# Nanobody design against a Desulfovibrio LprI family protein

The starting design is a 122-residue nanobody that sits across a helical, largely hydrophobic face of its target, a lysozyme inhibitor LprI family protein from Desulfovibrio. All structures and binding effects here are computed estimates that await experimental confirmation.

Target sequence: MNPPTGSQSTAPDADQDDFSPAQADSLFSPAYQACMDRAAGVTTDMQDCIAAELERLEKVIALKQVALAPVLGEERAKSLHEAVVAWESLRKNGSSAMYDPDGGTLSPLIASMWYLEQTARMAQWLNNLGENAE

Starting design: QVQLVESGGGLVQAGASLRLSCAASGSISISSMTIMGWYRQAPGKQRELVAAIFIGQGFKNYADSVKGRFTISRDRAKNMVYLQMNSLKPEDTAVYYCNFRNLDFSSPEESWGQGTQVTVSS

The predicted pose of the binder on its target:
Amino acid sequence: MNPPTGSQSTAPDADQDDFSPAQADSLFSPAYQACMDRAAGVTTDMQDCIAAELERLEKVIALKQVALAPVLGEERAKSLHEAVVAWESLRKNGSSAMYDPDGGTLSPLIASMWYLEQTARMAQWLNNLGENAE
Amino acid sequence: QVQLVESGGGLVQAGASLRLSCAASGSISISSMTIMGWYRQAPGKQRELVAAIFIGQGFKNYADSVKGRFTISRDRAKNMVYLQMNSLKPEDTAVYYCNFRNLDFSSPEESWGQGTQVTVSS
Repeated sequence: MNPPTGSQSTAPDADQDDFSPAQADSLFSPAYQACMDRAAGVTTDMQDCIAAELERLEKVIALKQVALAPVLGEERAKSLHEAVVAWESLRKNGSSAMYDPDGGTLSPLIASMWYLEQTARMAQWLNNLGENAE
Repeated sequence: QVQLVESGGGLVQAGASLRLSCAASGSISISSMTIMGWYRQAPGKQRELVAAIFIGQGFKNYADSVKGRFTISRDRAKNMVYLQMNSLKPEDTAVYYCNFRNLDFSSPEESWGQGTQVTVSS
């Protein structure tokens, strides 16, 4: 007995626009994108990918702050430090705000990805600031 | 605002397949934190995530109960999101809702479709 709508069962399982968009702009490393592709939508594996990329980016941020301080001079270095402190508070509290305790497994993933994005944007900003400061 | 229309539900036997469609229209703004997804709610149960796609980045996420059986996909040109449901079980019987969320602080937005019924007979 064929159900009225079940005749669609012949569709291939992965062919509609499964083009990998892990080639999103250069905010994240190729290793992160490959990791997320391998995770294949499994939340815990995706969280591991996010954690690895965070570790990489936090090292970039730390190294850039050290490198920029002598180039900026005392007053601008102090302002940068205060900006980094404010940024830490923003990414932590914003991530907490993104977390819906009733949102299932997607909610902590959303919060983690938002936190990662703020981290990547800070790294990018410091890179750009260093190039302009000469 | 974004309006969502689901289609493709129906009555099928266990083991069959269905493909749900969600057409998005209206003022659509896409950022890295824009998400479309499918939720379902069976009678007497809470609404639960089935699958989501971060449409700005393309990453997908699945509930454990559907992993390997269901696939979410997107047609960017048509603003369509699909849920291919294979190896359907009676426990998959529910109303399936399409969801759109933009989590941009400056323009937060969420929309739900009216839902489409999926019934899987044993």

Numbering is sequential along each chain, with no antibody scheme applied. The binder's CDR2 lays F54 over target L106, L109, I110 and M113, while CDR1 and CDR3 meet target I110 and W114. At one edge, binder N61 and Y62 hydrogen-bond to the backbone of a target loop at G41. Each variant applies swaps to the baseline, the best binder so far.

## 1. F54→L and F59→L

In CDR2, F54 covers target L106, L109, I110 and M113, and F59 rests against target Y32 and M36. Our model suggests that these swaps greatly hinder recognition. No reliable pose emerges. Leucine stays hydrophobic, but losing both rings may leave too much space unfilled.

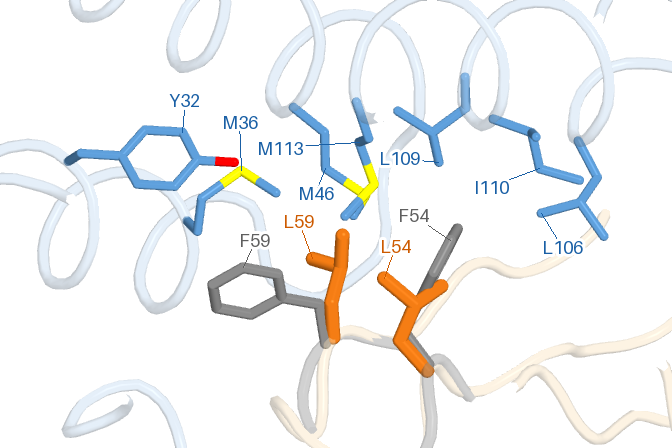
F54→L and F59→L laid onto the earlier pose near target Y32, M36, L106 and M113, with old side chains gray, new ones orange and target residues blue. These views use one predicted model apiece and draw its polar contacts as dashes; some don't hold up in repeat predictions, and the text doesn't count them.

## 2. F54→P and F105→M

Binder F54 sits on the hydrophobic patch around target I110, and F105 in CDR3 meets target W114. For this variant, predicted affinity declines sharply. The binder cannot be placed with confidence. Proline may distort CDR2 as well as removing the ring, though neither swap is tested alone.

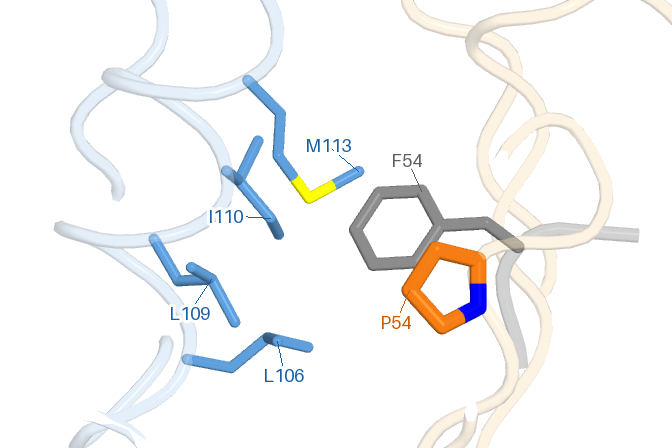
F54→P beside target L106, L109, I110 and M113.

## 3. I35→Y and N61→S

I35 in CDR1 touches target I110, while N61 in CDR2 hydrogen-bonds to target G41 and T43. The variant is predicted to bind far less tightly than the baseline. Its pose is uncertain. Serine may be too short for those bonds, and tyrosine may crowd the interface.

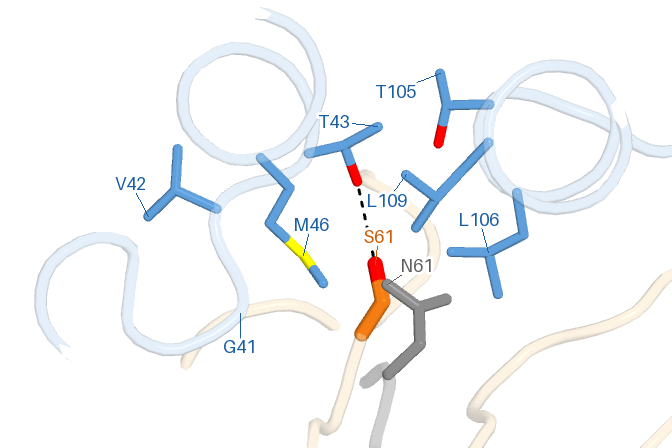
N61→S near target G41, T43, L106 and L109.

## 4. F54→Y and Q57→Y

Binder F54 lies among target L106, L109, I110 and M113, while Q57 in CDR2 grazes target P21, M113 and E117. The modelled complex is likely looser than the baseline's. No dependable contacts can be read, but burying a hydroxyl at position 54 could be costly.

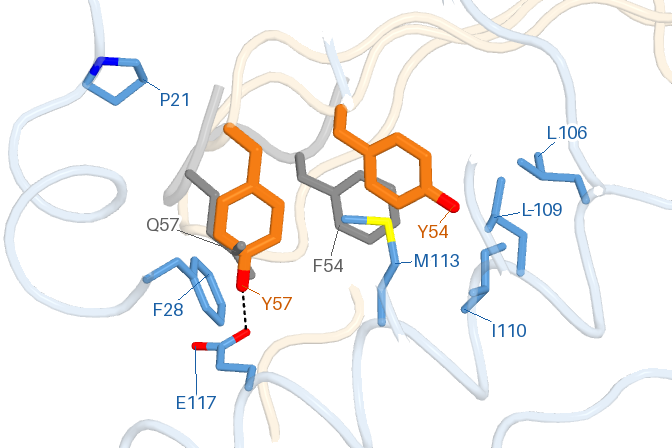
F54→Y and Q57→Y with target P21, F28, I110, M113 and E117.

## 5. F54→W and G58→M

Binder F54 covers the patch around target I110, and G58 in CDR2 only brushes target P21. In the predictions, this variant performs far worse than the baseline. It finds no convincing placement. Tryptophan may be too bulky, or the loop may need glycine's flexibility.

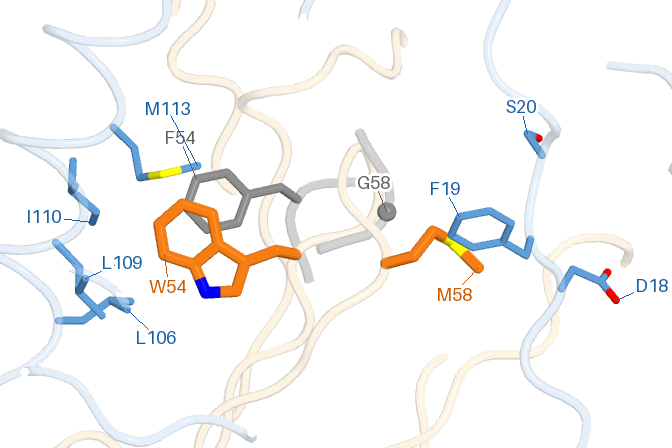
F54→W and G58→M with target D18, F19, L106 and M113.

## 6. I35→A and K60→L

Binder I35 contacts target I110, and K60 in CDR2 lightly touches target G41 and M46. Our model suggests that the pair severely impairs recognition, so the starting design remains the baseline. With the pose unresolved, contacts cannot show whether lost bulk or lost charge matters more.

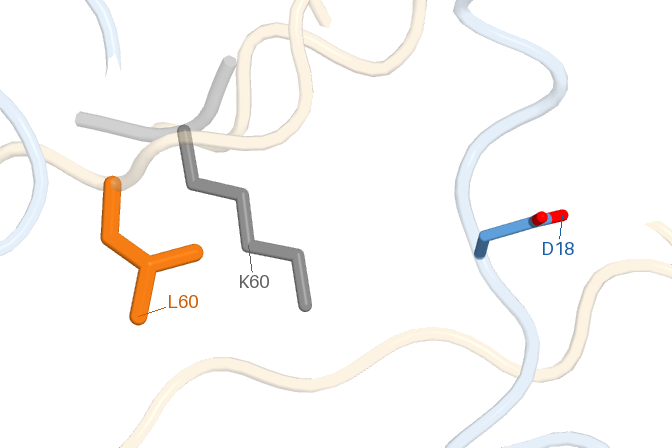
K60→L near target D18.

## 7. S32→F and G56→Q

S32 in CDR1 hydrogen-bonds to target E117, while G56 in CDR2 has no lasting contact. Predicted affinity improves, and both swaps enter the baseline.

The pose shifts, with F32 lying against target L27, F28 and E117 and Q56 skimming target F19. Binder R74 gains a salt bridge to target D17, although binder D75 approaches the like-charged target D18. The added aromatic packing plausibly outweighs the lost hydrogen bond, but either swap could contribute.

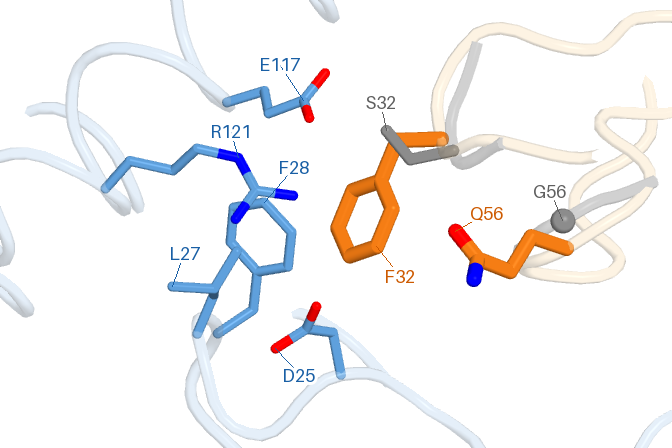
S32→F and G56→Q with target L27, F28 and E117.

## 8. I35→V and K60→F

In the new baseline, I35 touches target I110 and K60 forms a salt bridge with target D17. This variant is expected to bind less tightly and is set aside.

The binder moves, V35 has no stable contact, and F60 settles on target A40 and G41. Binder Y62 loses its backbone bond to target G41. Giving up that bond and the salt bridge may cost more than the ring returns.

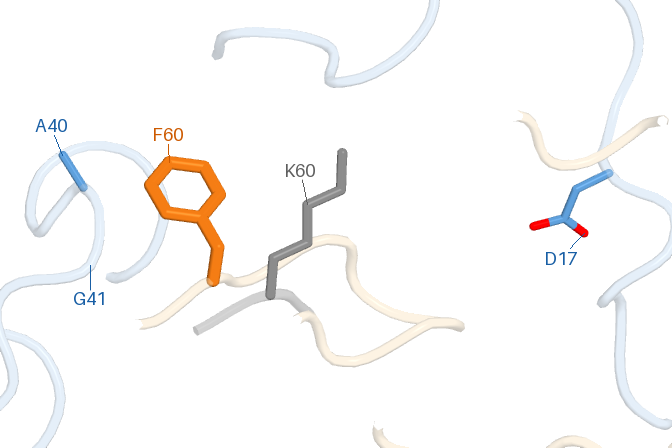
K60→F with target D17, A40 and G41.

## 9. Q57→V and F59→M

Binder Q57 brushes target F19 and M113, while F59 contacts target Y32, M36 and M113. The modelled complex is likely about as tight as before, and the baseline stands.

In a shifted pose, V57 meets target M113, and M59 meets target M46, L109 and M113. Binder N61 trades its hydrogen bonds for new ones to target T105 and L106, and binder Y62 loses its backbone bond. Gains and losses seem to cancel.

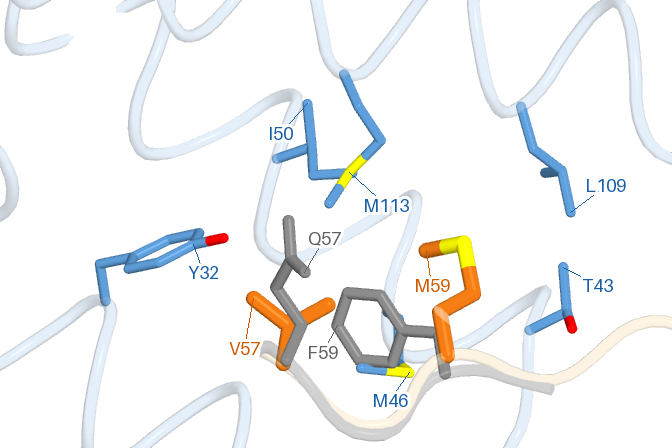
Q57→V and F59→M near target M46, L109 and M113, with the old binder laid onto the new pose.

## 10. F59→Y and L103→D

Binder F59 rests on target Y32, M36 and M113, and L103 in CDR3 on target M98 and I110. The variant performs worse than the baseline in the model.

Y59 keeps the same partners, but D103 retains only target I110, and the shifted binder loses its R74 salt bridge. A charge on this hydrophobic surface is a plausible cause.

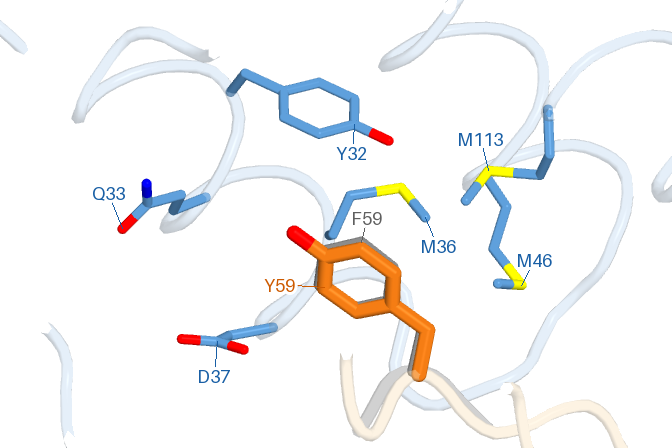
F59→Y among target Y32, M36 and M113.

## 11. Q57→F and L103→M

Binder Q57 grazes target F19 and M113, and L103 lies against target M98 and I110. Our model suggests that these swaps hinder recognition. F57 reaches target F28 and M103 keeps leucine's partners, so the contacts do not explain the decline.

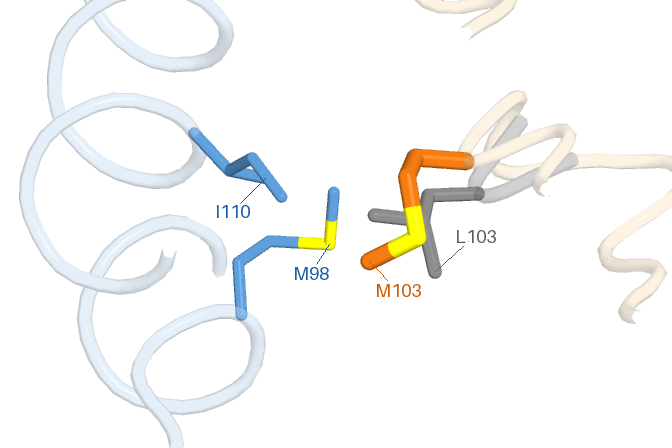
L103→M beside target M98 and I110.

## 12. K60→Y and L103→F

Binder K60 pairs with target D17, while L103 touches target M98 and I110. For this variant, computed affinity declines.

F103 keeps those partners, but Y60 only skims target G41 and M46. The pose shifts, and binder R74 also parts from target D17. Losing these charge pairs may account for the drop.

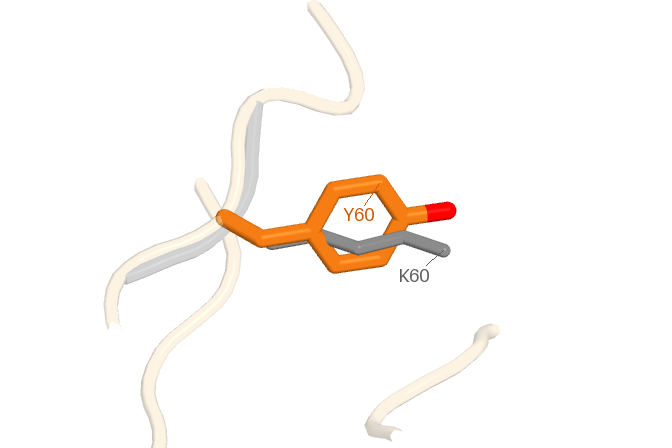
K60→Y, with the old binder laid onto the new pose and no target residue near enough to draw.

## 13. M33→L and F59→I

M33 in CDR1 spans target I110, M113 and W114, and binder F59 meets target Y32, M36 and M113. The variant is predicted to bind less tightly than the baseline.

L33 holds only target W114, and I59 makes glancing contact with target Y32, M46 and M113. These branched side chains probably lack the reach or shape to fill their sites.

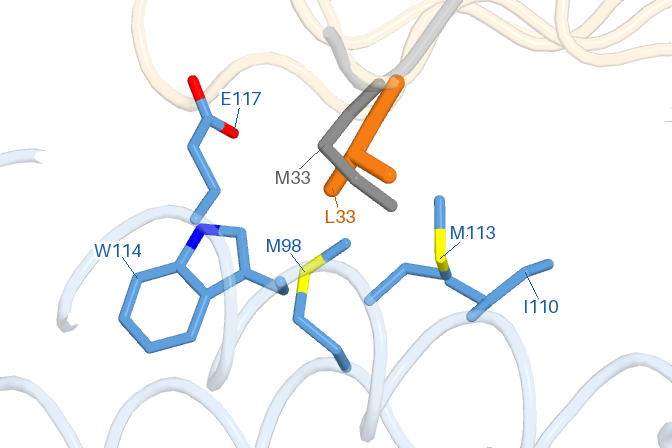
M33→L near target I110, M113 and W114.

## 14. F32→N and M33→V

Binder F32 lies on target L27, F28 and E117, and M33 on target I110, M113 and W114. The modelled complex is likely much looser than the baseline's. No trustworthy pose results, perhaps because the swaps strip hydrophobic surface from CDR1.

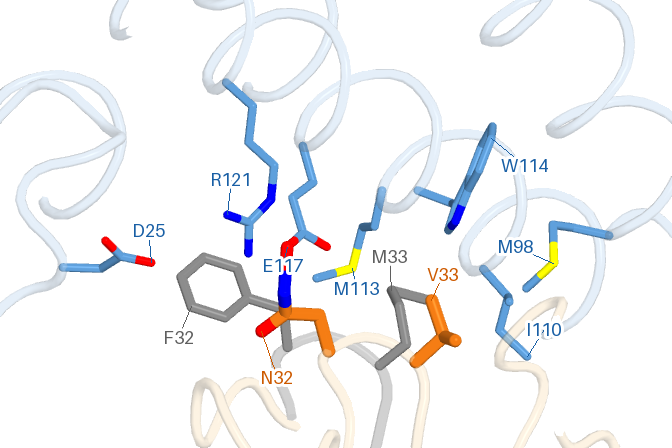
F32→N and M33→V with target I110, M113, W114 and E117.

## 15. F59→L and L103→F

Binder F59 contacts target Y32, M36 and M113, and L103 contacts target M98 and I110. In the predictions, this variant performs better than the baseline and replaces it.

L59 exchanges target Y32 for M46, which binder N61 now also touches, while F103 keeps leucine's partners. A better hydrophobic fit may offset the loss of the binder's R74 salt bridge. Both swaps appeared in losing variants (1 and 12), which casts suspicion on their companions there, F54→L and K60→Y, although variant 1 had a different baseline.

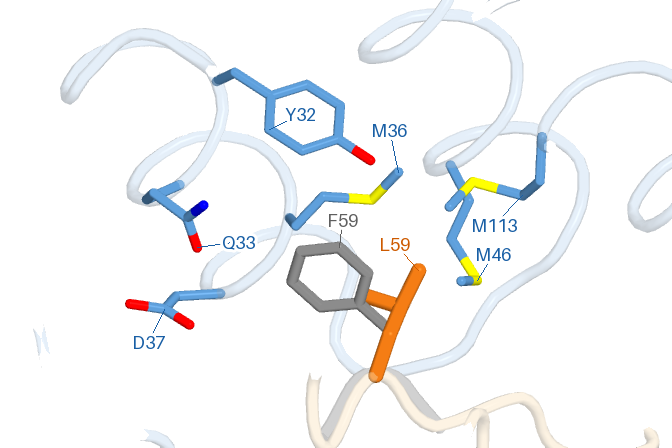
F59→L among target Y32, M36, M46 and M113.

## 16. I35→V and F105→V

Binder I35 rests on target I110, and F105 on target W114. Our model suggests that the swaps enhance recognition, and both are carried forward.

V35 just grazes target L106 and I110, and V105 grazes target M98, but binder F54 gains contact with target I110. Smaller side chains may let that ring seat better. I35→V also featured in variant 8, making K60→F the likelier liability there.

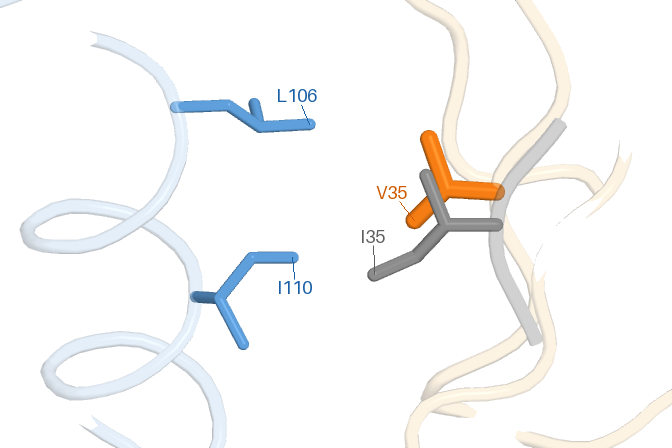
I35→V beside target L106 and I110.

## 17. R101→K and N102→D

Neither CDR3 residue has a persistent target contact. Predicted affinity holds steady, and the baseline is kept. K101 and D102 also stay clear of the target, which probably explains the indifference.

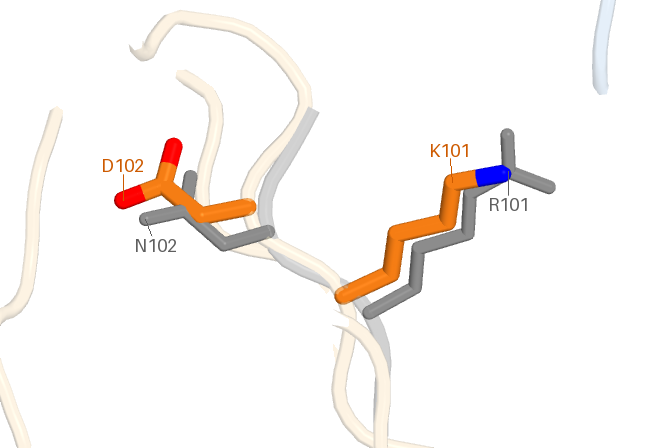
R101→K and N102→D, with no target residue close enough to show.

## 18. M33→P and L59→Q

Binder M33 covers target I110, M113 and W114, and L59 touches target M36, M46 and M113. The variant is expected to bind less tightly than the baseline.

In a shifted pose, P33 meets target M98 and W114, and Q59 loses target M46. Binder V35, F54 and Q57 gain contacts, but F32 leaves target F28, M113 and E117. Proline may reshape CDR1, and polar glutamine probably suits the methionine-rich site poorly.

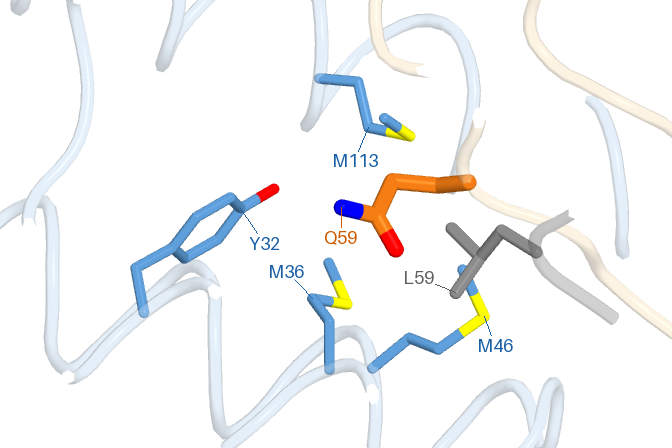
L59→Q among target Y32, M36, M46 and M113.

## The resulting design

Variant 16 is the best overall, with far better predicted binding than the start and a confidently modelled interface. It carries S32→F, I35→V, G56→Q, F59→L, L103→F and F105→V.

Final sequence: QVQLVESGGGLVQAGASLRLSCAASGSISISFMTVMGWYRQAPGKQRELVAAIFIQQGLKNYADSVKGRFTISRDRAKNMVYLQMNSLKPEDTAVYYCNFRNFDVSSPEESWGQGTQVTVSS

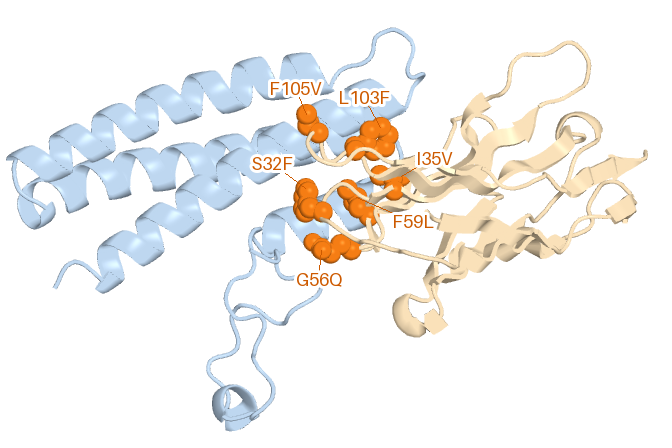
The whole final complex, with the target pale blue, the binder pale orange and side chains that differ from the start as orange spheres.

## What this target wants

The predictions favor closely fitted hydrophobic cover for the target helix bearing L106, I110, M113 and W114. On the binder, that means phenylalanine at 32, 54 and 103 and a long, flexible methionine at 33, supported by L49 and A52. Leucine at 59 suits the target's M36, M46 and M113 cluster, and small valines suffice at binder positions 35 and 105.

At the edge, the predictions favor keeping binder N61 for its hydrogen bonds to target G41 and T43, along with binder Y62's backbone bond and lysine at 60.

They disfavor replacing binder F54, M33 or K60, since every variant that does so fares worse. Charge at 103 and small polar or amide side chains at 32 or 59 also look unfavorable. Because the swaps come in pairs, these single-position preferences remain inferences.